# Lecture Notes: Designing a Nanobody Against a Melon Retrotransposon Protein

The target is a retrotransposon protein from the melon Cucumis melo var. makuwa, possibly one domain of it.

Target sequence: MKLKGKMDETEPMTETNGTVTDRSKYKKLEMPMFLGENPESWVYRAEHFFEINNLPESEKVKVAVVSFGQDEVDWYRWSHNRKKVESWEDLKSRMFEFFQTRDKRV

Starting nanobody, numbered sequentially along the chain: DVQLVESGGGVVQPGGSLRLSCVASGYISSFFVIGWYRQAPGKEREKVAHIFRNGGIIYADSAKGRFTISRDESKNTVYLQMNSLRPEDTAAYYCRAARFFSRDDYWGQGTLVTVSS

The two are predicted to dock like this:
Amino acid sequence: MKLKGKMDETEPMTETNGTVTDRSKYKKLEMPMFLGENPESWVYRAEHFFEINNLPESEKVKVAVVSFGQDEVDWYRWSHNRKKVESWEDLKSRMFEFFQTRDKRV
Amino acid sequence: DVQLVESGGGVVQPGGSLRLSCVASGYISSFFVIGWYRQAPGKEREKVAHIFRNGGIIYADSAKGRFTISRDESKNTVYLQMNSLRPEDTAAYYCRAARFFSRDDYWGQGTLVTVSS
């Protein structure tokens, strides 16, 4: 009698096809730390992270700031205190305005 | 190859004032942030005041209203004007500068401020 046990196993966990070891994919997609360099490149990676993790709009700024270096967090504090950051698009715009020109210093 | 040299520390009575200077060997406009930290004996080093390249300023809560950071790019100097000094302001004060695109932090040697009656 070999048959019935299989049906039990088809429930949730039997799909060891849970090669949905997609977890390993997610681990490979950690947010890079923002250290003030190449904000366009960093934003591209951050937005990719947001999409893969289905991050809601209300969490994007929080997650981004957690990934800032200490001086960049201080910049965020200063910027936010002058005018509240209302959205991810707002934060991106401020980041481009402040950090984009760093390569031109001499 | 950037050097930061602090000066202006000393001994003052409570309520007194001191002005610290930090002279940089390079152009201060090239730093993302420059400013002051302090460390009292037995305590962690803490931020006091920072000025960003765009002129934005942040003060620690303990410094707000009493300390003023400013810079003079023509002299490659950042100042910390300290008014209404208190005994708890006693510390070694360090100038720090940081650049983008590098993990290079530059620190001065420190200047001692002692506030005692």
């Amino acid at each position: 009698m070999k048959l019935k046990g299989k049906m039990d196993e088809t429930e949730p966990m039997t799909e060891t096809n849970g090669t949905v070891t997609d977890r390993s994919k997610y681990k490979k997609l950690e947010m890079p730390m923002f250290l003030g360099e190449n904000p366009e490149s960093w934003v591209y990676r951050a937005e990719h992270f947001f999409e893969i993790n289905n991050l809601p709009e209300s969490e994007k700024v929080k997650v981004a700031v957690v990934s800032f270096g200490q001086d960049e967090v201080d910049w965020y504090r200063w910027s936010h205190n002058r005018k509240k950051v209302e959205s991810w698009e707002d934060l991106k715009s401020r980041m481009f305005e402040f950090f984009q020109t760093r390569d031109k210093r001499v | 190859d950037v050097q930061l040299v602090e000066s202006g520390g000393g001994v003052v009575q409570p309520g007194g004032s001191l002005r610290l200077s930090c002279v940089a060997s390079g152009y201060i406009s090239s730093f993302f942030v420059i400013g002051w930290y302090r460390q009292a004996p037995g305590k962690e080093r803490e931020k006091v005041a920072h000025i960003f390249r765009n002129g934005g300023i942040i003060y620690a809560d303990s410094a707000k209203g009493r300390f003023t950071i400013s810079r003079d790019e023509s002299k490659n100097t950042v100042y910390l004007q300290m008014n209404s000094l208190r005994p708890e302001d006693t510390a070694a004060y360090y100038c720090r500068a940081a650049r983008f695109f590098s993990r290079d932090d530059y620190w001065g040697q420190g200047t001692l401020v002692t506030v005692s009656s």

Every structure and every binding outcome described here is computed, not measured.

## 1. F32Y

F32 sits in the binder's CDR1 loop, where it packs against the target's D71, F98 and F99. The change adds a hydroxyl to the ring.

Predicted binding by the F32Y variant resembles that of the template, which stays as it is. Y32 keeps all three contacts and adds an H-bond to the target's E72, while the binder's F52 loses its contact with W78. The gain and the loss may roughly cancel.

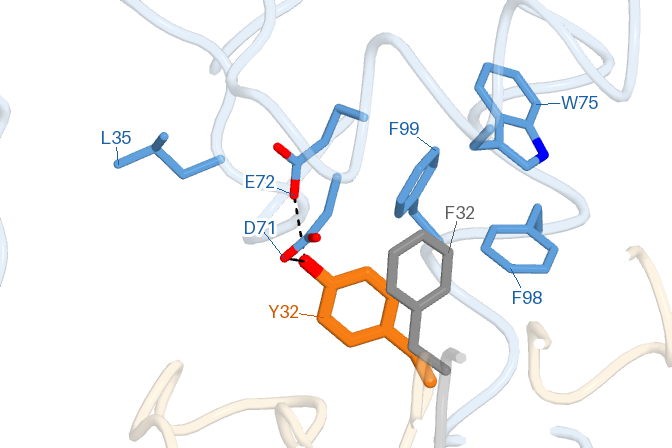
Close-up of F32Y, with the old side chain in gray, the new one in orange and target residues L35, D71, E72, W75, F98 and F99 in blue. Throughout, dashed lines are the polar contacts of just the one model drawn; the text counts only contacts that most of the models share.

## 2. F52K + F101I

F52, in CDR2, nestles among the target's D74, W75, W78 and F98. F101, in CDR3, rests on the target's E37. One change swaps an aromatic ring for a charged chain, and the other swaps a ring for a smaller aliphatic group.

When F52K + F101I is introduced into the template, predicted binding to the target declines, so the template is kept. Neither new side chain settles into a reliable modelled position. A likely cost is the loss of F52's ring from a largely aromatic site, but the pair doesn't separate the two effects.

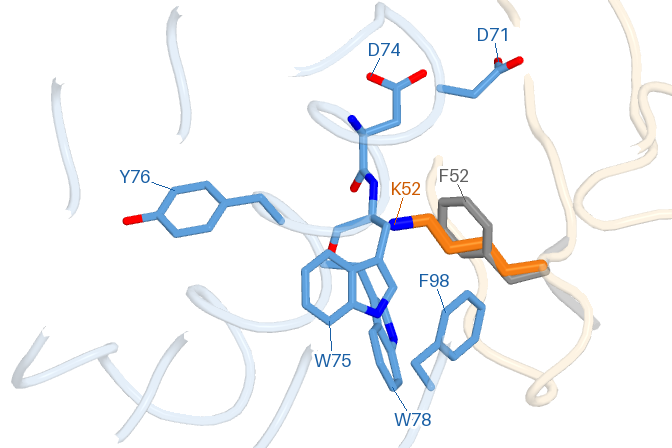
Close-up of F52K, the variant laid onto the earlier design's pose, with target residues D71, D74, W75, Y76, W78 and F98.

## 3. F32W + I58T

F32 packs on the target's D71, F98 and F99. I58, in CDR2, lies against the target's D74 and W78. Here a larger aromatic replaces the first, and a small polar residue replaces the second.

Consequence of F32W + I58T: much stronger predicted binding, and this variant becomes the template. W32 keeps F32's contacts and extends to E72. T58 still touches D74 and W78 and now H-bonds to D74, as does the binder's H50. The binder's R103 also packs on L35. Greater aromatic surface and better polar matching probably both help, though their shares are unknown.

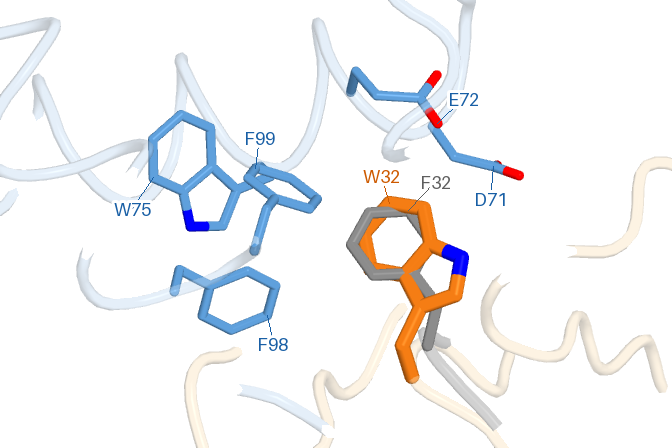
Close-up of F32W, with target residues D71, E72, W75, F98 and F99.

## 4. F52K + T58W

Both changes fall in CDR2. F52 packs on the target's D74, W75, W78 and F98, while T58 H-bonds to D74 and also touches W78. The variant places a lysine at the first position and a bulky tryptophan at the second.

As far as binding the target goes, F52K + T58W is predicted to be strongly detrimental, and the template stands. Neither new residue has a dependable modelled placement. The variant gives up an aromatic ring at 52 and a small polar group at 58, and either loss could plausibly hurt.

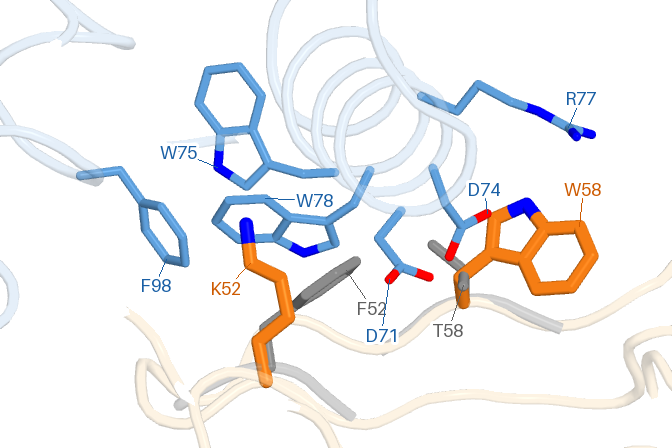
Close-up of F52K + T58W, the variant laid onto the earlier design's pose, with target residues D71, D74, W75, R77, W78 and F98.

## 5. N54D + F101G

N54, in CDR2, packs on the target's W78 and F98. F101 in CDR3 now lies against the target's R102 and D103. The changes put a negative charge at 54 and remove the side chain at 101.

Predicted binding by the N54D + F101G variant falls far short of the template's, so the template is retained. D54 keeps both of N54's contacts. G101 forms a backbone-to-backbone H-bond with the target's L35, and the binder's F100 gains contact with G36. These contacts don't explain the drop; an extra negative charge near the target's acidic residues is one possible cause.

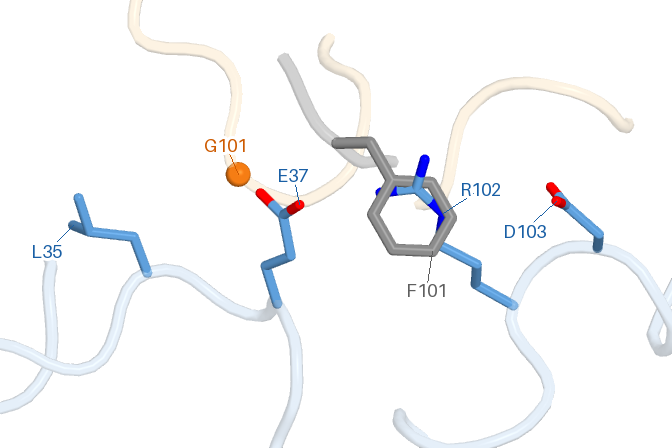
Close-up of F101G, with target residues L35, E37, R102 and D103.

## 6. R53Q + T58N

R53, in CDR2, uses its side chain to H-bond to the backbone of the target's R102. T58 H-bonds to D74 and packs on D74 and W78. Both replacements are polar and uncharged.

When R53Q + T58N is introduced into the template, predicted binding declines sharply, and the template does not change. Neither new side chain is placed with confidence, so the model offers no contact-level explanation. Polarity alone evidently doesn't preserve what this pair provides.

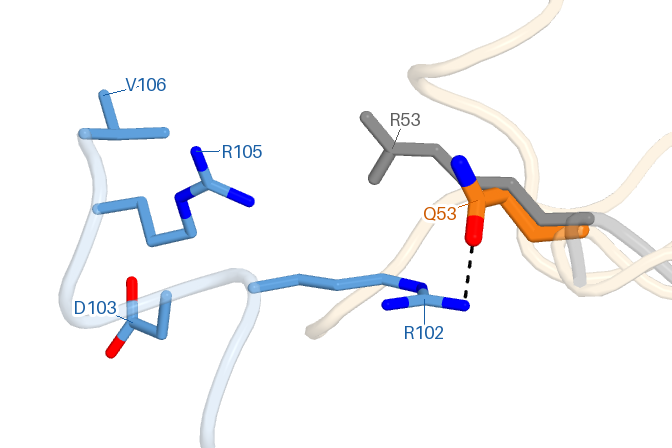
Close-up of R53Q, with target residues R102, D103, R105 and V106.

## 7. S30R + F101G

S30, in CDR1, makes no lasting contact with the target. F101 packs on the target's R102 and D103. The variant adds a positive charge at 30 and strips the side chain from 101.

Consequence of S30R + F101G: stronger predicted binding, and this variant becomes the template. R30 also makes no lasting contact. G101 forms the backbone-to-backbone H-bond with L35, while the binder's R103 gives up its packing on L35. That H-bond may contribute, and R30's charge could help at a distance, but the two changes aren't separated.

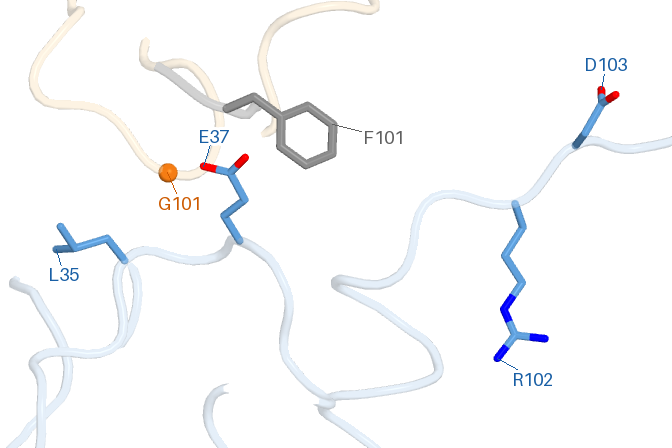
Close-up of F101G, with target residues L35, E37, R102 and D103.

## 8. G56A + R96P

G56, in CDR2, only grazes the target's W78. R96, in CDR3, forms a salt bridge with D71. The first change adds a methyl group; the second removes a positive charge.

As far as binding the target goes, G56A + R96P is predicted to be strongly detrimental, so the template remains. Neither replacement has a trustworthy modelled position. Proline cannot form R96's salt bridge, which is the likelier cost, though G56A may contribute.

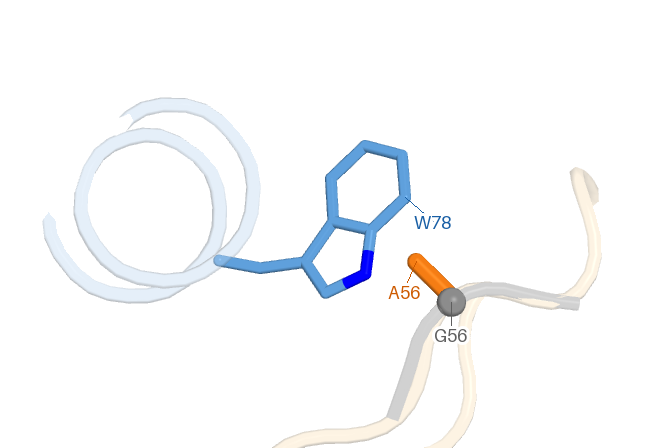
Close-up of G56A, the variant laid onto the earlier design's pose, with target residue W78.

## 9. W32F + G101F

W32 packs on the target's D71, E72, F98 and F99. G101 pairs with L35 through a backbone H-bond. The variant places phenylalanine at both positions.

Predicted binding by the W32F + G101F variant trails the template's by a wide margin, and the template is kept. F32 holds on to D71 and F98 only, while F101 packs on E37 in place of the L35 H-bond. Less aromatic contact at 32 probably contributes, but the pair leaves its share open.

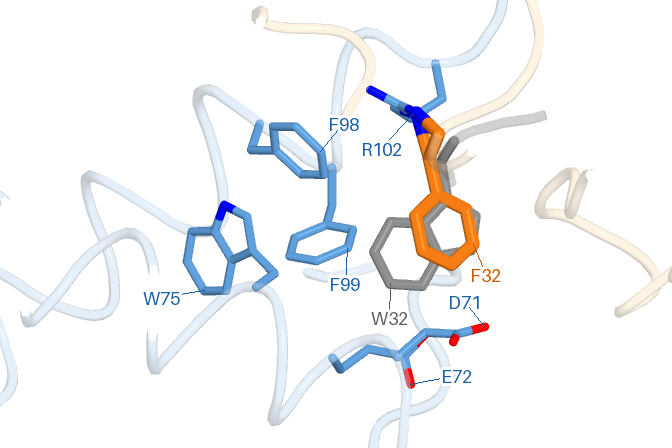
Close-up of W32F, with target residues D71, E72, W75, F98, F99 and R102.

## 10. T58G + F100S

T58 H-bonds to D74 and packs on D74 and W78. F100, in CDR3, packs on the target's G36 and F99. Both changes shrink the side chain.

When T58G + F100S is introduced into the template, predicted binding drops severely, and the template stands. G58 has no lasting contact. S100 H-bonds to the backbone of G36 but no longer packs on F99. Elsewhere, the binder's V33 loses D71 and H50 loses its H-bond to D74. One new H-bond apparently doesn't repay so much lost contact.

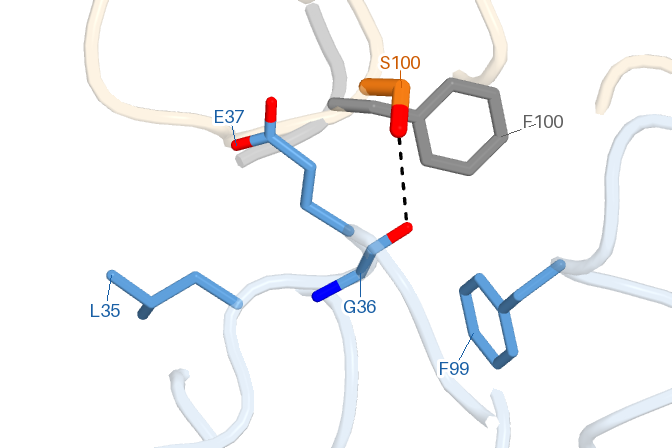
Close-up of F100S, with target residues L35, G36, E37 and F99.

## 11. F52K + G101Y

F52 packs on the target's D74, W75, W78 and F98, and G101 holds its backbone H-bond with L35. The variant brings a charged chain to 52 and a large aromatic to 101.

Consequence of F52K + G101Y: much weaker predicted binding, with the template unchanged. Neither new side chain can be placed reliably. Losing the ring at 52 is a plausible cost, and the bulk added at 101 may be another.

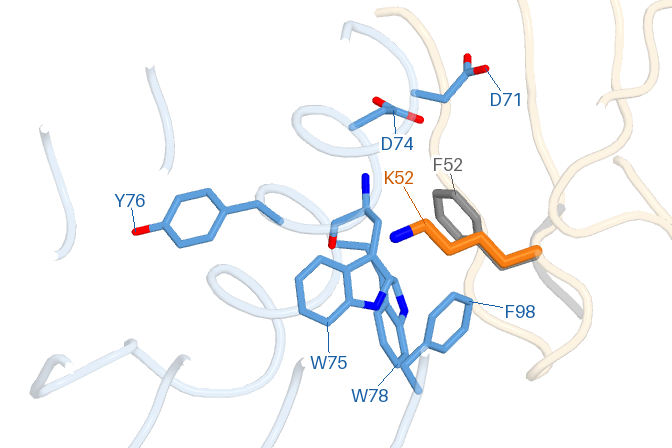
Close-up of F52K, the variant laid onto the earlier design's pose, with target residues D71, D74, W75, Y76, W78 and F98.

## 12. W32F + N54E

W32 packs on the target's D71, E72, F98 and F99, while N54 packs on W78 and F98. The variant trims the aromatic at 32 and adds a negative charge at 54.

As far as binding the target goes, W32F + N54E is predicted to be strongly detrimental, so the template is retained. Neither residue has a confident modelled placement. Added negative charge near an acidic surface may hurt, as may the smaller ring.

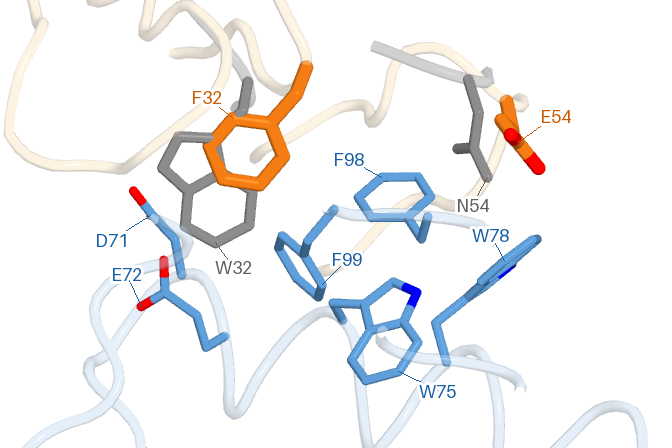
Close-up of W32F + N54E, with target residues D71, E72, W75, W78, F98 and F99.

## 13. W32F + T58S

W32 makes its four contacts with D71, E72, F98 and F99; T58 H-bonds to D74 and packs on D74 and W78. Each change is conservative: aromatic for aromatic, hydroxyl for hydroxyl.

Predicted binding by the W32F + T58S variant is far below the template's, which carries on. F32 loses only E72, but S58 merely brushes D74. The binder's H50 loses its H-bond to D74, and F100 shifts its packing from F99 to E37. The weaker hold on D74 probably matters.

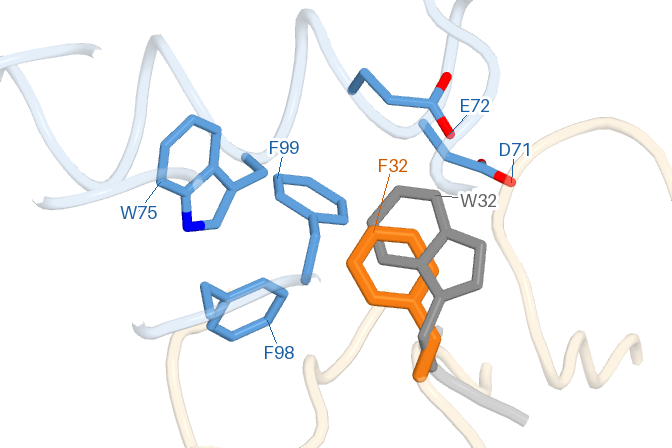
Close-up of W32F, with target residues D71, E72, W75, F98 and F99.

## 14. T58K + G101S

T58 H-bonds to D74 and packs on D74 and W78. G101 shares a backbone H-bond with L35. The variant introduces a long, positively charged chain at 58 and a small hydroxyl side chain at 101.

When T58K + G101S is introduced into the template, predicted binding declines steeply, and the template stays. Neither new residue is modelled with confidence. Lysine's charge should suit D74, so charge alone doesn't account for the result; size at 58 may.

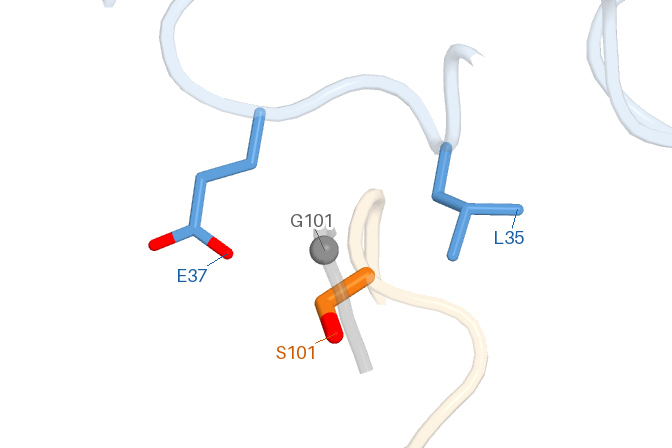
Close-up of G101S, the variant laid onto the earlier design's pose, with target residues L35 and E37.

## 15. I57H + G101W

I57, in CDR2, just grazes the target's W78, and G101 has its backbone H-bond with L35. The variant adds an imidazole at 57 and a large aromatic at 101.

Consequence of I57H + G101W: weaker predicted binding, and the template is kept. H57 grazes W78 much as I57 does. The binder's W101 packs on the target's T101, and the L35 H-bond is gone. That exchange may be unfavorable, though I57H isn't ruled out.

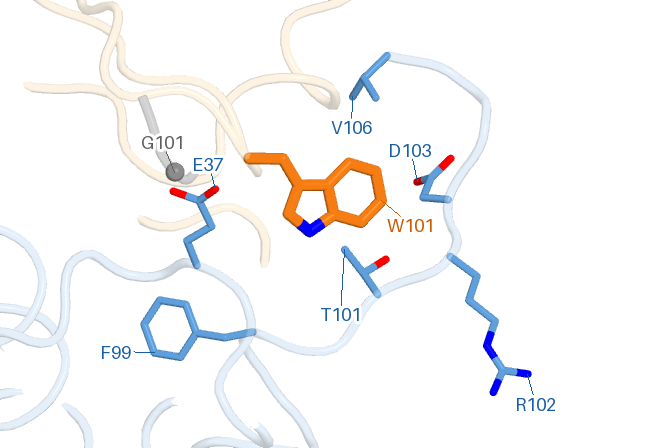
Close-up of G101W, the old binder laid onto the new pose, with target residues E37, F99, T101, R102, D103 and V106.

## 16. F52M + R96L

F52 packs on the target's D74, W75, W78 and F98, and R96 forms a salt bridge with D71. Both replacements are hydrophobic, but neither is aromatic or charged.

As far as binding the target goes, F52M + R96L is predicted to be strongly detrimental, leaving the template in place. Neither new side chain has a reliable pose. Leucine cannot replace the salt bridge, and methionine offers no ring; both losses plausibly count.

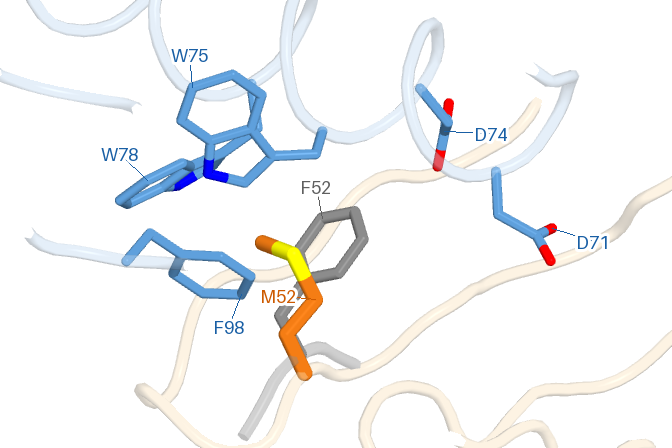
Close-up of F52M, the variant laid onto the earlier design's pose, with target residues D71, D74, W75, W78 and F98.

## 17. A98R

A98, in CDR3, just grazes the target's D71. This single change replaces a methyl group with a long, positively charged side chain.

Predicted binding by the A98R variant surpasses that of the template, and the variant takes its place. R98 forms salt bridges with D71 and E72 and H-bonds to the backbone of L35. The binder's R103 gains a salt bridge with E37. V33 loses D71, and G101 loses its H-bond with L35. The new positive charge beside two acids likely outweighs those losses.

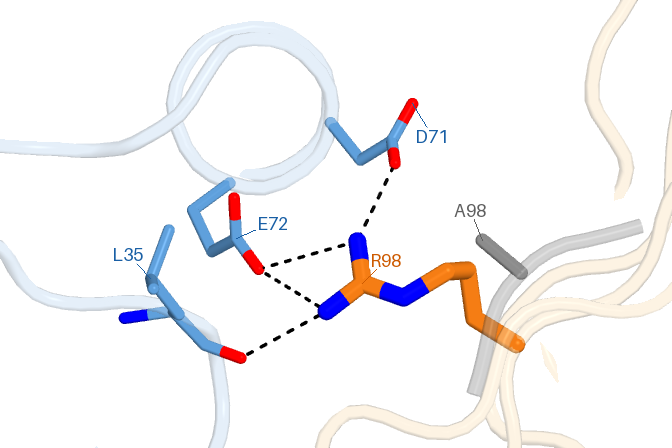
Close-up of A98R, with target residues L35, D71 and E72.

## 18. N54R + R98K

N54 packs on the target's W78 and F98. R98 bridges D71 and E72 and H-bonds to the backbone of L35. The variant adds a positive charge at 54 and keeps one at 98.

When N54R + R98K is introduced into the template, predicted binding declines, so the template remains. K98 reproduces R98's listed contacts, and R54 gains a salt bridge with E97. However, the binder's R53 loses its packing on F98 and its H-bond to that residue's backbone, and T58 loses its H-bond to D74. Those losses may outweigh the new bridge.

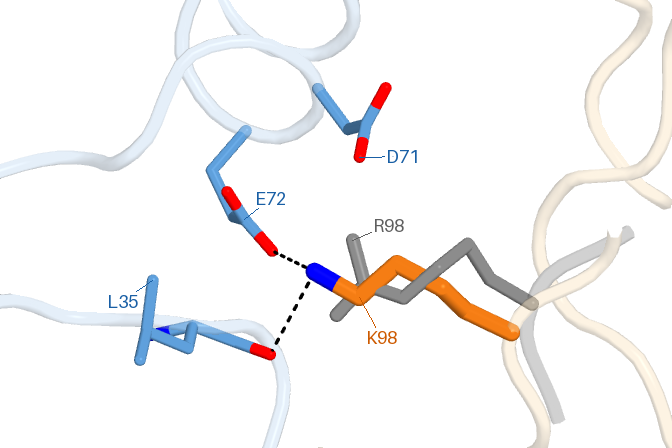
Close-up of R98K, with target residues L35, D71 and E72.

## 19. W32F

W32 packs on the target's D71, E72, F98 and F99. This change stands alone, so it tests the larger ring directly.

Consequence of W32F: weaker predicted binding, and the template is unchanged. F32 keeps D71, F98 and F99 but loses E72, and the binder's F52 loses W78. R103 gains an H-bond to E37 through its own backbone. The smaller aromatic surface is the likely reason.

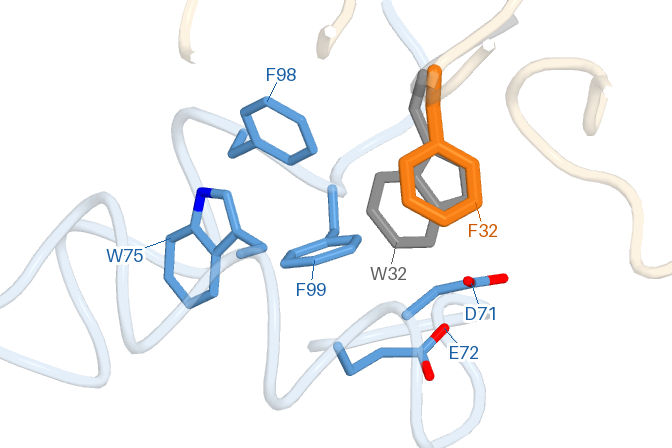
Close-up of W32F, with target residues D71, E72, W75, F98 and F99.

## The best design

The best design is the A98R variant, which carries S30R, F32W, I58T, A98R and F101G relative to the start. It is predicted to bind far better than the starting nanobody.

Best design: DVQLVESGGGVVQPGGSLRLSCVASGYISRFWVIGWYRQAPGKEREKVAHIFRNGGITYADSAKGRFTISRDESKNTVYLQMNSLRPEDTAAYYCRARRFGSRDDYWGQGTLVTVSS

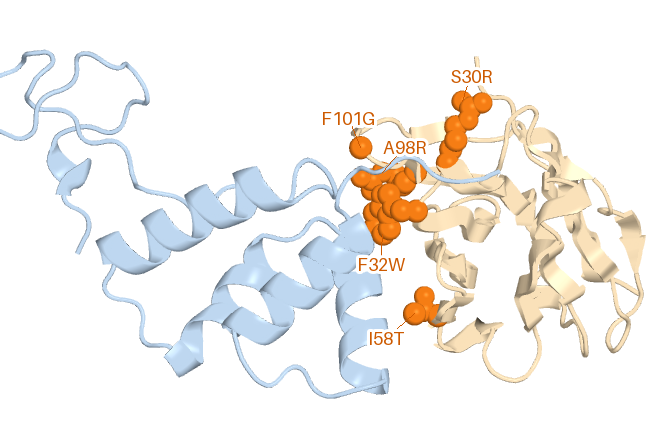
The whole final complex, with the target in pale blue, the binder in pale orange and the side chains that differ from the start as orange spheres.

## What this target wants from a binder

The predictions favor aromatic side chains against the target's W75, W78, F98 and F99. At 32, tryptophan is the best supported choice, because W32F alone weakens predicted binding. At 52, phenylalanine is worth keeping: lysine and methionine both fare worse, though always alongside another change. F100 also looks useful, on the evidence of one paired variant.

They also favor positive charge facing the target's acids. R98 has the clearest support, since A98R is tested alone. Lysine there keeps the same contacts, but its effect is not isolated. R96 appears valuable for its salt bridge with D71, again judged only from pairs.

Position 58 seems to need a close fit as well as polarity. Threonine serves well beside D74, while tryptophan, asparagine, glycine, serine and lysine all appear in weaker variants, each with a partner change. At 54, asparagine is the safest choice: aspartate, glutamate and arginine all occur in weaker pairs, so neither sign of charge has helped. Glycine at 101 is compatible with the best predictions, and every larger residue tried in its place belongs to a weaker pair. Its H-bond with L35 is not essential, however, since the best design lacks it.

The main things to avoid are losing the ring at 52, shrinking the one at 32, and removing the positive charge at 96.